# Nanobody design against a bacterial polyhydroxyalkanoic acid system protein

A phenylalanine on a loop between two helices stands out in this site on a bacterial polyhydroxyalkanoic acid system protein. It belongs to a hydrophobic patch bordered by lysines, glutamates and an arginine. The structures and binding effects described here may be plausible, but all are computed and none is measured.

Target sequence: MEKIIERKLEAGSSIKLQEKLDSRMNELKKKFGGEEMSYYWGQEKKKLMIKSRYFTGEIHLTPKSLQMWIDIPFLFRPFKGKVVTELTNEINSIVNNGENYENTQQAV

Starting nanobody: QVQLVESGGGLVQAGGSLRLSCAASGRGVSDAVMGWFRQAPGKEREFVAAIAMGSGTTYYADSVKGRFTISRDNAKNTVYLQMNSLKPEDTAVYYCAAFVFISTSDFFRIYEYWGQGTQVTVSS

Predicted starting complex, target first:
Amino acid sequence: MEKIIERKLEAGSSIKLQEKLDSRMNELKKKFGGEEMSYYWGQEKKKLMIKSRYFTGEIHLTPKSLQMWIDIPFLFRPFKGKVVTELTNEINSIVNNGENYENTQQAV
Amino acid sequence: QVQLVESGGGLVQAGGSLRLSCAASGRGVSDAVMGWFRQAPGKEREFVAAIAMGSGTTYYADSVKGRFTISRDNAKNTVYLQMNSLKPEDTAVYYCAAFVFISTSDFFRIYEYWGQGTQVTVSS
Repeated sequence: MEKIIERKLEAGSSIKLQEKLDSRMNELKKKFGGEEMSYYWGQEKKKLMIKSRYFTGEIHLTPKSLQMWIDIPFLFRPFKGKVVTELTNEINSIVNNGENYENTQQAV
Repeated sequence: QVQLVESGGGLVQAGGSLRLSCAASGRGVSDAVMGWFRQAPGKEREFVAAIAMGSGTTYYADSVKGRFTISRDNAKNTVYLQMNSLKPEDTAVYYCAAFVFISTSDFFRIYEYWGQGTQVTVSS
């Protein structure tokens, strides 16, 4: 897996972000995989596991950071830039919404 | 809708060469990735080569690097696979594929289109 996003978080904001991720996952599912996308939380909601037709992903939450890691099937590697761009836009929207975080436009 | 028609398969002796063609019809493929996959009897379909039709960037499986060359003709919506130094293990049905990326604010999909395949047989 390859890390594509890393965002710093304010202390104590990771629990709110877990809730935001949960609430937005249905929209993410519709956008990126529809029928073939699934997701589940790991232990203590520290990792969100995502499986879709176009990528397998993990969102790692710590008290200080959000990271996103992906693996793109060999077949879709030519679309990696487009996949990363779309995922980055979605994650930034979730992190920035309603919390006045500094907007970070760059992928890792 | 994209329809793909392969041609150029056949029987060739080991060490020989063969050129496959795949013509796309229907919607345009200028933003697509097009390529070749192969399947030998009793094996899973495996990637051979691909080309991004927009940029011309090429991708090869390790087993064919240096022997096969993929190319495109965007005016004809066609890709070619030049196969040199053929080996008996290259014997397979070769399938053309096209992958069309569509993204909107609410929607991300890669649509897959496949040809019917063309047989390549490499005799020793």

Numbering runs sequentially along each chain, without an antibody scheme. That phenylalanine is target F79, which initially meets binder V33, F99, F101 and I110. Each design is made from, and compared with, the best so far, called the template. Substitutions always refer to the binder.

Design 1. A50F and S55D in CDR2, with F107G in CDR3, give a predicted gain. Binder F50 reaches target L75, where alanine made no steady contact, and plausibly extends the hydrophobic interface. Position 55 stays clear of the target, and position 107 only grazes target K31 with either residue. Binder F108 and R109 each give up a contact with that lysine. No single substitution can be credited, and all three enter the template.

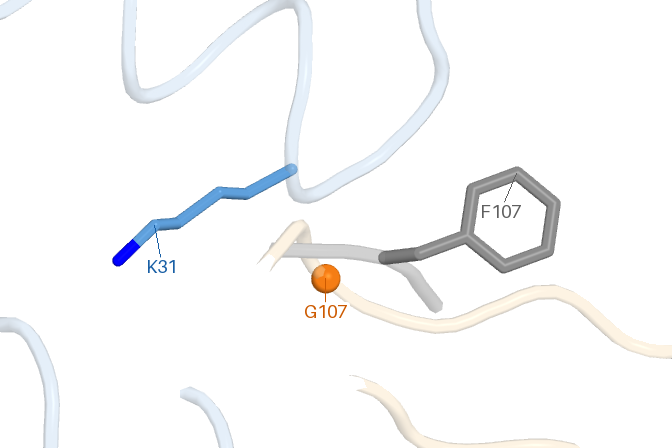
Binder F107G beside target K31, with the old side chain in gray, the new in orange and target residues in blue. Only one of the repeated predictions is pictured each time, with dashes for its possible hydrogen bonds; the text follows the consensus of the predictions, so the two can differ.

Design 2. F108Y in CDR3 lowers predicted affinity. The phenylalanine lies among target F32, Y54, V83 and E86, with a backbone-to-backbone hydrogen bond to target K31. Tyrosine keeps most of this but loses V83, while binder R109 leaves target Y54. The added hydroxyl probably fits this largely nonpolar pocket poorly.

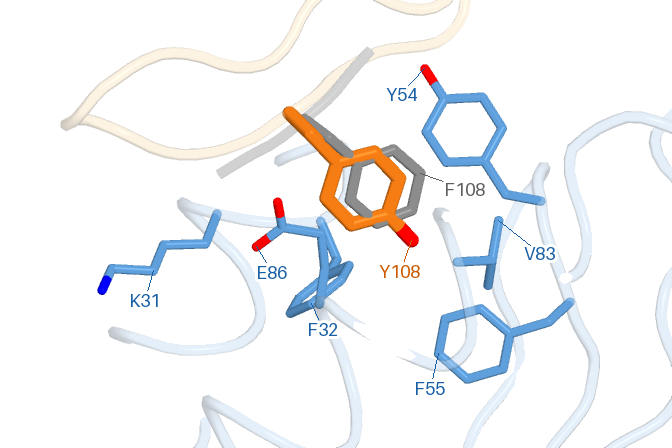
Binder F108Y among target K31, F32, Y54, F55, V83 and E86.

Design 3. With G28N in CDR1 and D106L and G107F in CDR3, the design underperforms in silico. The pose shifts: binder L106 meets target M25, L28 and E90, and F107 meets target F32 and E36, while N28 stays out of contact. Binder F108 loses both target F32 and its backbone bond to target K31, so the new hydrophobic contacts seem to displace more useful ones.

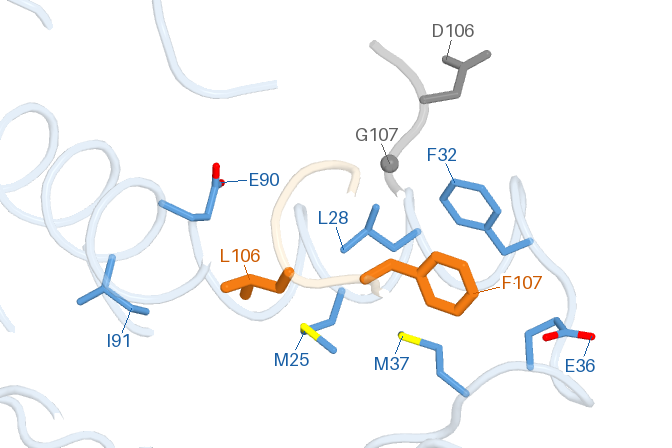
Binder D106L and G107F near target M25, L28, F32, E36 and E90, with the old binder laid onto the new pose.

Design 4. F99Y, F108Y and I110L, all in CDR3, rank far lower. No reliable binding mode emerges, so new contacts cannot be read. In the template, binder F99 covers target L75, F76 and F79, and I110 covers target Y54, F76 and F79. Altering both along with position 108 may disturb too much of the hydrophobic core at once.

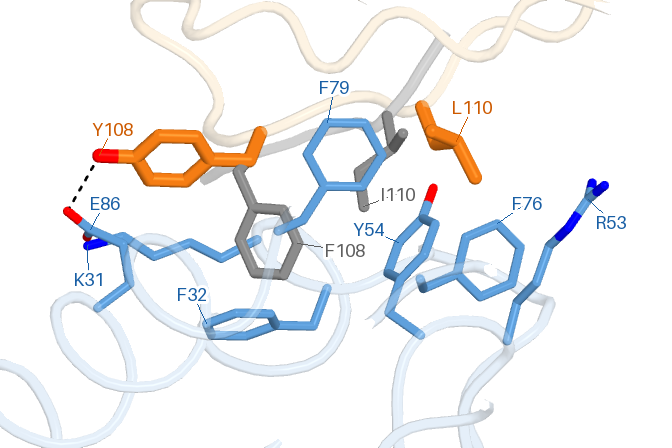
Binder F108Y and I110L with target K31, F32, Y54, F76, F79 and E86.

Design 5. The CDR3 substitutions F99L, V100Y and R109S are expected to hurt. Binder L99 keeps target L75 and F79 but no longer reaches F76. Y100 finds no steady partner where valine brushed target F79, and S109 hardly reaches target Y54, against which arginine rested. Binder F50 and M53 gain contacts, but these apparently do not make up for the thinner packing.

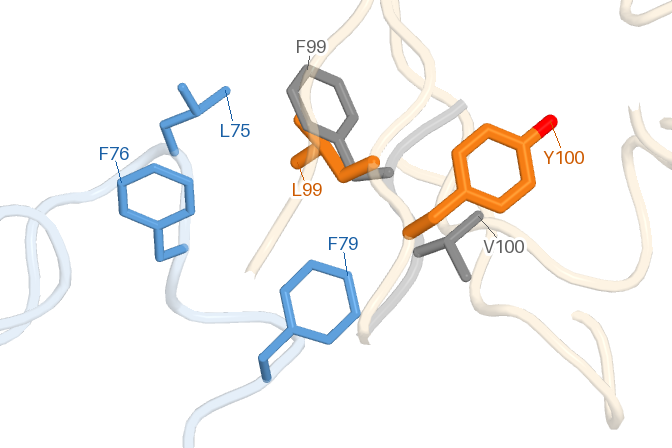
Binder F99L and V100Y near target L75, F76 and F79.

Design 6. F101L in CDR3 makes predicted affinity fall. Leucine still meets target F79 and K82, but binder S103 loses its hydrogen bond to target E86, and R109 leaves target Y54. The aromatic ring may help hold the surrounding loop in place, besides covering the target.

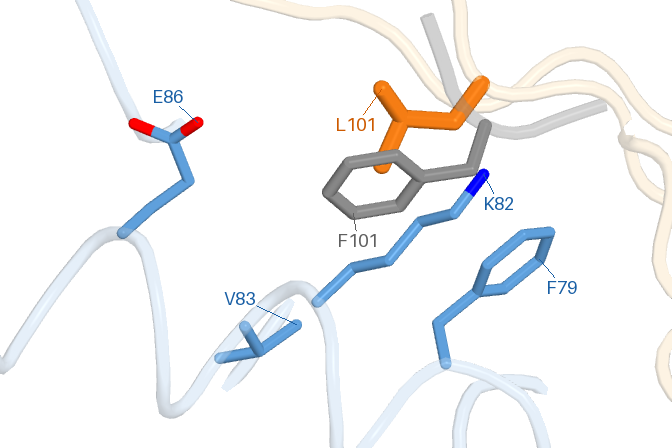
Binder F101L with target F79, K82, V83 and E86.

Design 7. Y59M in CDR2, with I110M and E112D in CDR3, brings a large predicted loss. Binder M59 keeps target P78 and adds F74. M110 retains isoleucine's hydrophobic partners but not its backbone hydrogen bond to target Y54. D112, a carbon shorter than glutamate, loses the salt bridge to target R53, and binder F108 slips off target V83. The missing polar links are likely contributors, though neither is tested alone.

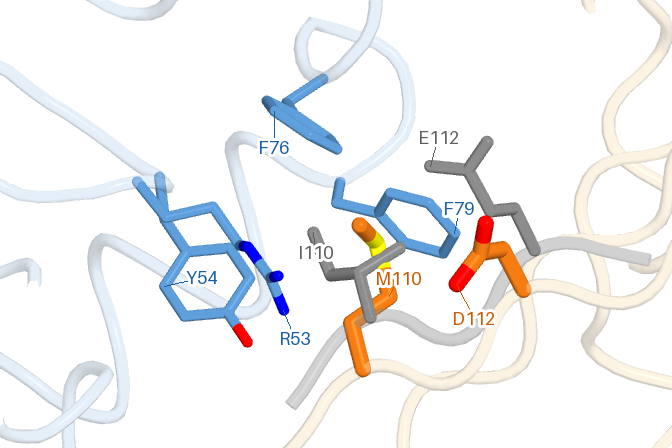
Binder I110M and E112D with target R53, Y54, F76 and F79.

Design 8. Combining Y59F in CDR2 with V100I and S103R in CDR3 ranks lower. Binder F59 moves from target P78 to F74, and F50 from target L75 to P78. Position 100 still only skims target F79. R103 turns serine's hydrogen bond with target E86 into a salt bridge, but an exposed charge pair may be worth too little to offset the rearrangement.

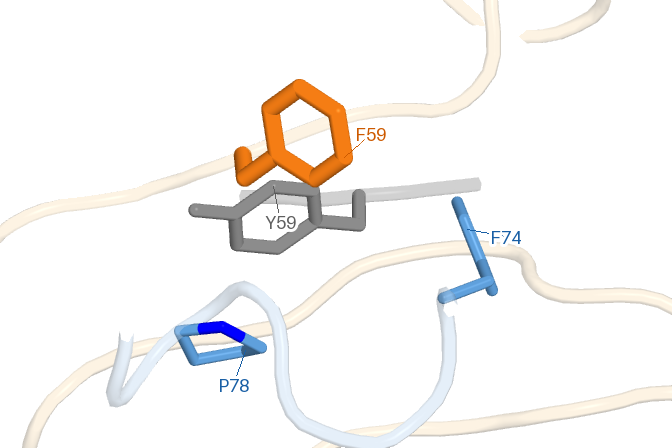
Binder Y59F beside target F74 and P78.

Design 9. With D31G in CDR1 and F108I in CDR3, predicted affinity falls sharply. Binder position 31 remains at the fringe of target F79 and K82. I108 keeps the backbone bond to target K31 and still meets target F32 and E86, but misses Y54 and V83. An underfilled pocket is the likelier cause, although the glycine may contribute.

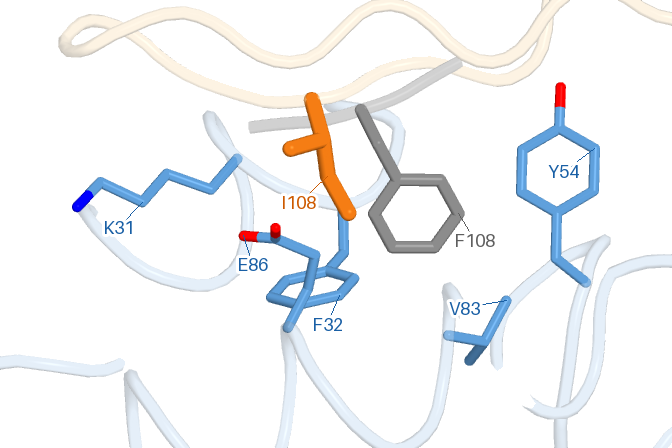
Binder F108I among target K31, F32, Y54, V83 and E86.

Design 10. S105G in CDR3 outperforms the template in silico. Serine only brushed target K31, and glycine has no steady contact. Its neighbour, binder D106, now lies against that lysine and forms a salt bridge with it, despite approaching the like-charged target E27. Glycine's backbone freedom probably lets the loop settle differently. This design becomes the template.

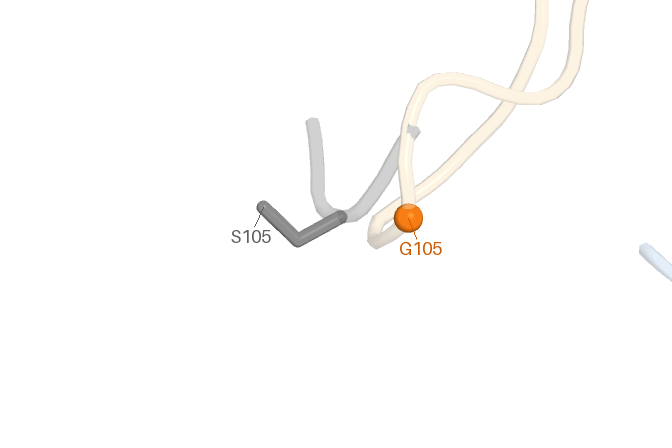
Binder S105G, with no target residue close enough to be drawn.

Design 11. D106S and G107F in CDR3 leave predicted affinity about level. Binder S106 trades the salt bridge for a hydrogen bond to target K31, and adds a backbone hydrogen bond to target R24. F107 gains a broad surface on target L28, F32, F55, L87 and E90. Binder F108, however, loses target F32 and its backbone bond to K31, as in design 3. Gains and losses seem to cancel, and the template stays.

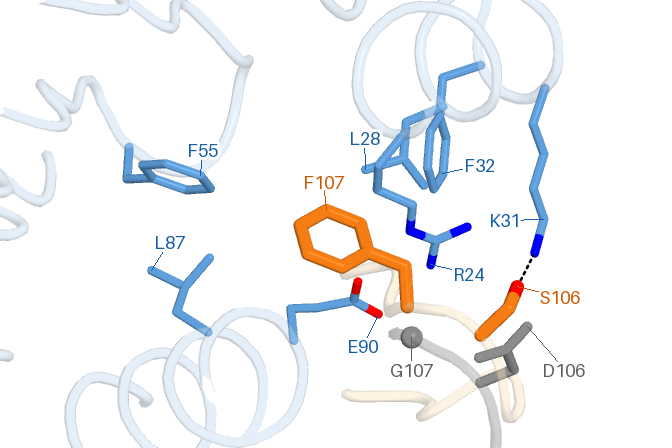
Binder G107F and D106S with target R24, L28, K31, F32, F55, L87 and E90.

Design 12. D106G in CDR3 ranks about the same as the template. Glycine gives up the salt bridge to target K31 but also removes a negative charge from near target E27 and E90. Attraction and repulsion may roughly balance here, so that salt bridge is unlikely to explain the predicted gain of design 10 by itself.

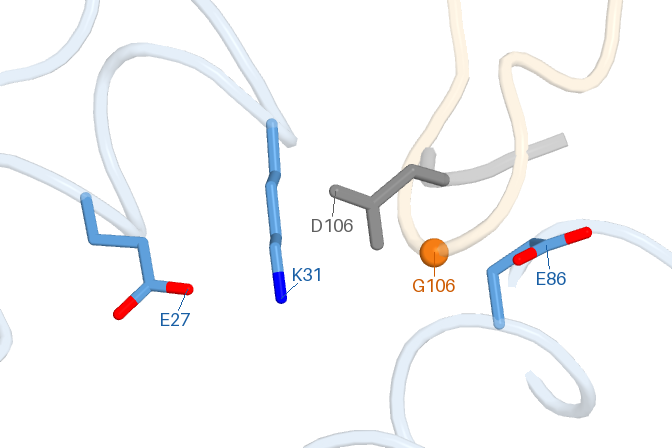
Binder D106G near target E27, K31 and E86.

Design 13. G54S and T57S in CDR2, together with D106G, make no clear difference in silico. Neither CDR2 position has a steady target contact before or after, and position 106 makes the same trade as in design 12. The two serines appear to be tolerated, but the template keeps its own residues.

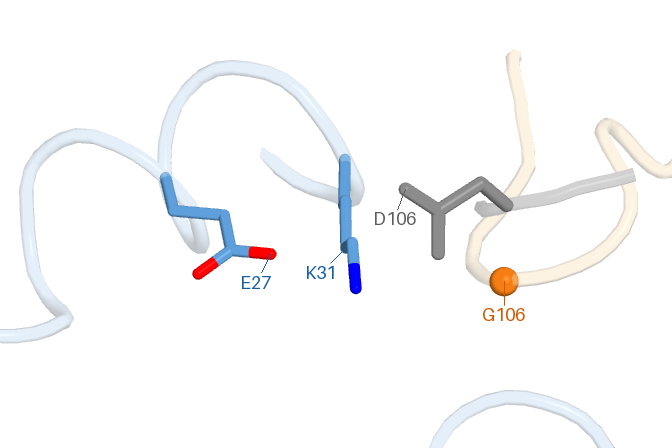
Binder D106G near target E27 and K31.

Design 14. F50G in CDR2, with V100I and S103N in CDR3, gives a predicted loss. Glycine removes the ring that lay against target L75. Binder N103 preserves the hydrogen bond to target E86, and I100 remains marginal. Binder F108 and R109 both lose target Y54. The result fits a useful role for F50 without isolating it.

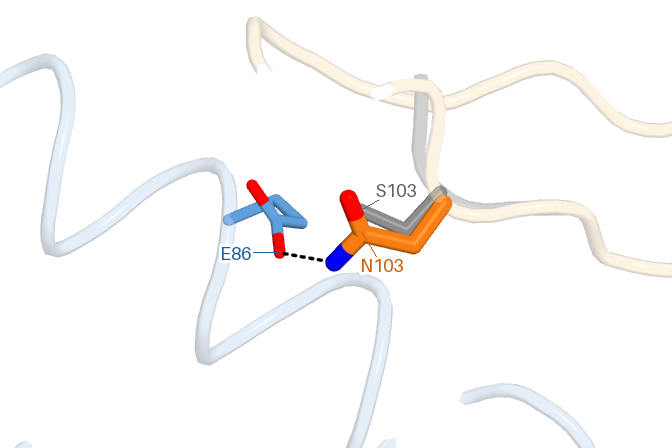
Binder S103N beside target E86.

Design 15. F108R in CDR3 is expected to hurt badly. Arginine forms salt bridges with target E86 and E90 and keeps the backbone bond to target K31, but abandons target Y54 and V83. It also brings positive charge close to K31, which loses its salt bridge with binder D106. Charge pairs at the rim appear a poor replacement for a ring in the pocket.

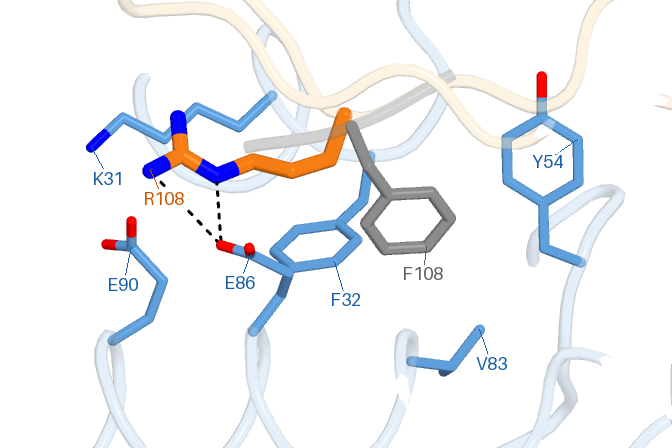
Binder F108R among target K31, F32, Y54, V83, E86 and E90.

Design 16. The pair F50W in CDR2 and F108V in CDR3 underperforms in silico. The bulkier W50 meets target F74 and P78 instead of L75, and binder Y59 loses P78. V108, like isoleucine and arginine before it, misses target Y54 and V83. Either substitution could be responsible.

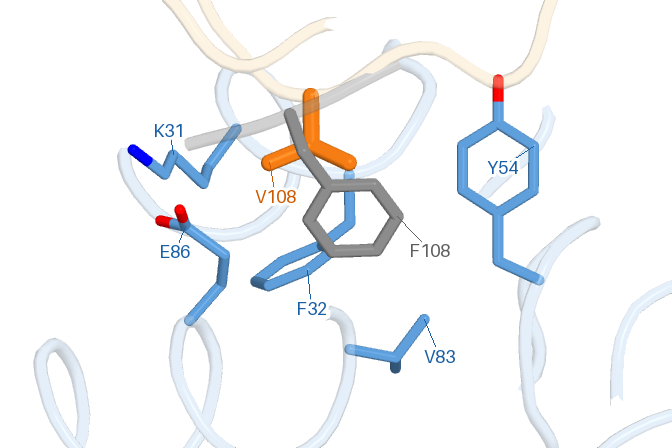
Binder F108V among target K31, F32, Y54, V83 and E86.

Design 17. With Y59N in CDR2 and I102V in CDR3, predicted affinity rises. Binder N59 leaves target P78 and only grazes F74, while binder F50 takes up P78. Position 102 has no steady contact either way, and binder F99 loses target F79. The smaller asparagine may give F50 room, but the contacts do not clearly explain the result. Both substitutions join the template.

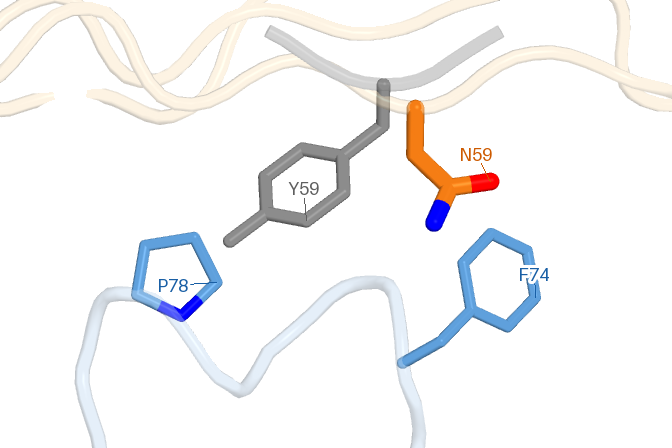
Binder Y59N beside target F74 and P78.

Design 18. A32V and V33I in CDR1, with G107S in CDR3, rank much lower. Binder V32 loses alanine's faint contact with target F79, I33 keeps target P78 and F79, and S107 rests against target K31. Binder D31 gains a salt bridge to target K82, but binder A52, F101 and D106 lose packing with target P78, V83 and K31 respectively. Slightly larger side chains may be unsettling a close fit.

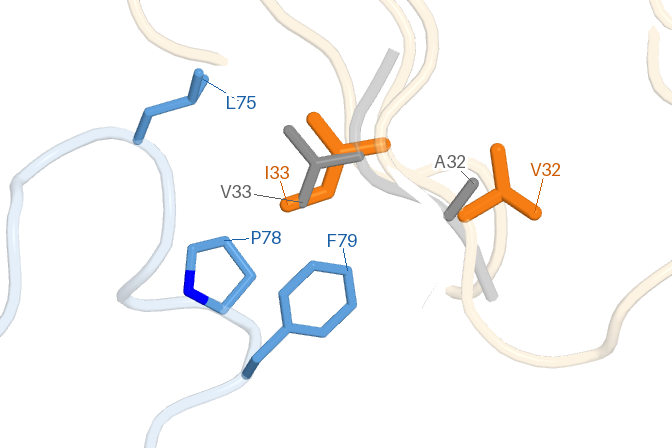
Binder V33I and A32V near target L75, P78 and F79.

Design 19. F99V, G107H and F108M in CDR3 produce a steep predicted loss. The complex cannot be modelled with confidence. The substitutions remove the ring covering target L75 and F76 and the ring between target F32, Y54 and V83. As in design 4, changing positions 99 and 108 together may leave too little to anchor the loop, though H107 could also matter.

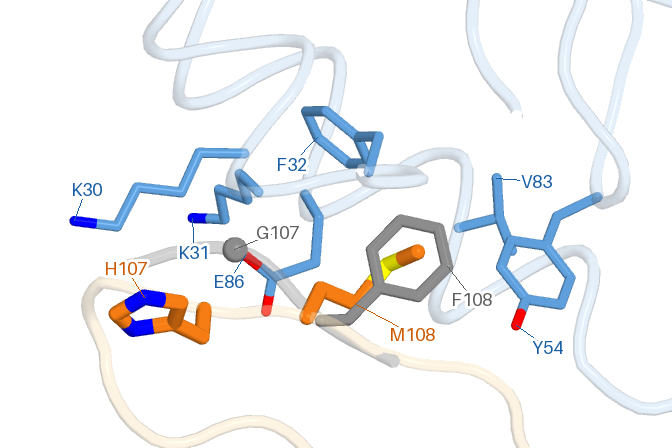
Binder F108M and G107H with target K30, K31, F32, Y54, V83 and E86.

The best overall is design 17, which carries A50F, S55D, Y59N, I102V, S105G and F107G. It ranks far above the starting nanobody in silico, and its interface is predicted with confidence.

Final nanobody: QVQLVESGGGLVQAGGSLRLSCAASGRGVSDAVMGWFRQAPGKEREFVAFIAMGDGTTNYADSVKGRFTISRDNAKNTVYLQMNSLKPEDTAVYYCAAFVFVSTGDGFRIYEYWGQGTQVTVSS

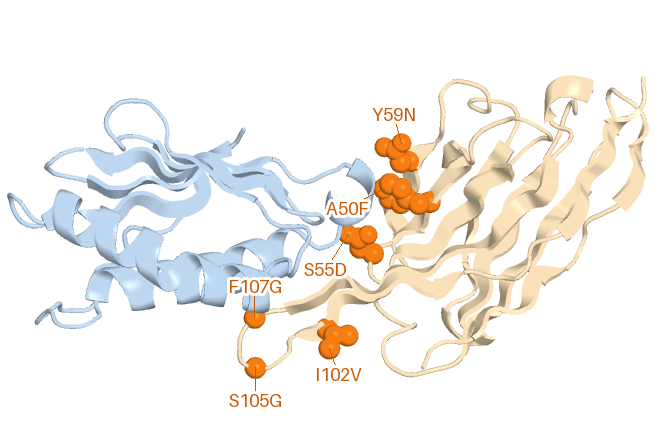
The final complex, with the target in pale blue, the binder in pale orange and side chains that differ from the start as orange spheres.

The predictions favor broad hydrophobic coverage of the target from F74 to F79, supplied by binder V33, F37, F47, F50, A52, F99, F101 and I110. The clearest preferences are for phenylalanine at binder 108, between target F32, Y54 and V83, and at binder 101, against target F79 and K82. Phenylalanine also looks suitable at 50 and 99, though that evidence comes from combined substitutions.

Around this core, the favored design has backbone hydrogen bonds from binder F108 to target K31 and from I110 to target Y54. Binder R109 bonds to the target backbone at K30 and K31, S103 bonds to target E86, and E112 is long enough to pair with target R53. Glycine is favored at binder 105, glycine at 107 and asparagine at 59 are compatible with the best prediction, and position 106 is tolerant. The models argue against shrinking the central aromatics, putting a hydroxyl or charge at 108, and adding bulk or salt bridges at the expense of existing core contacts.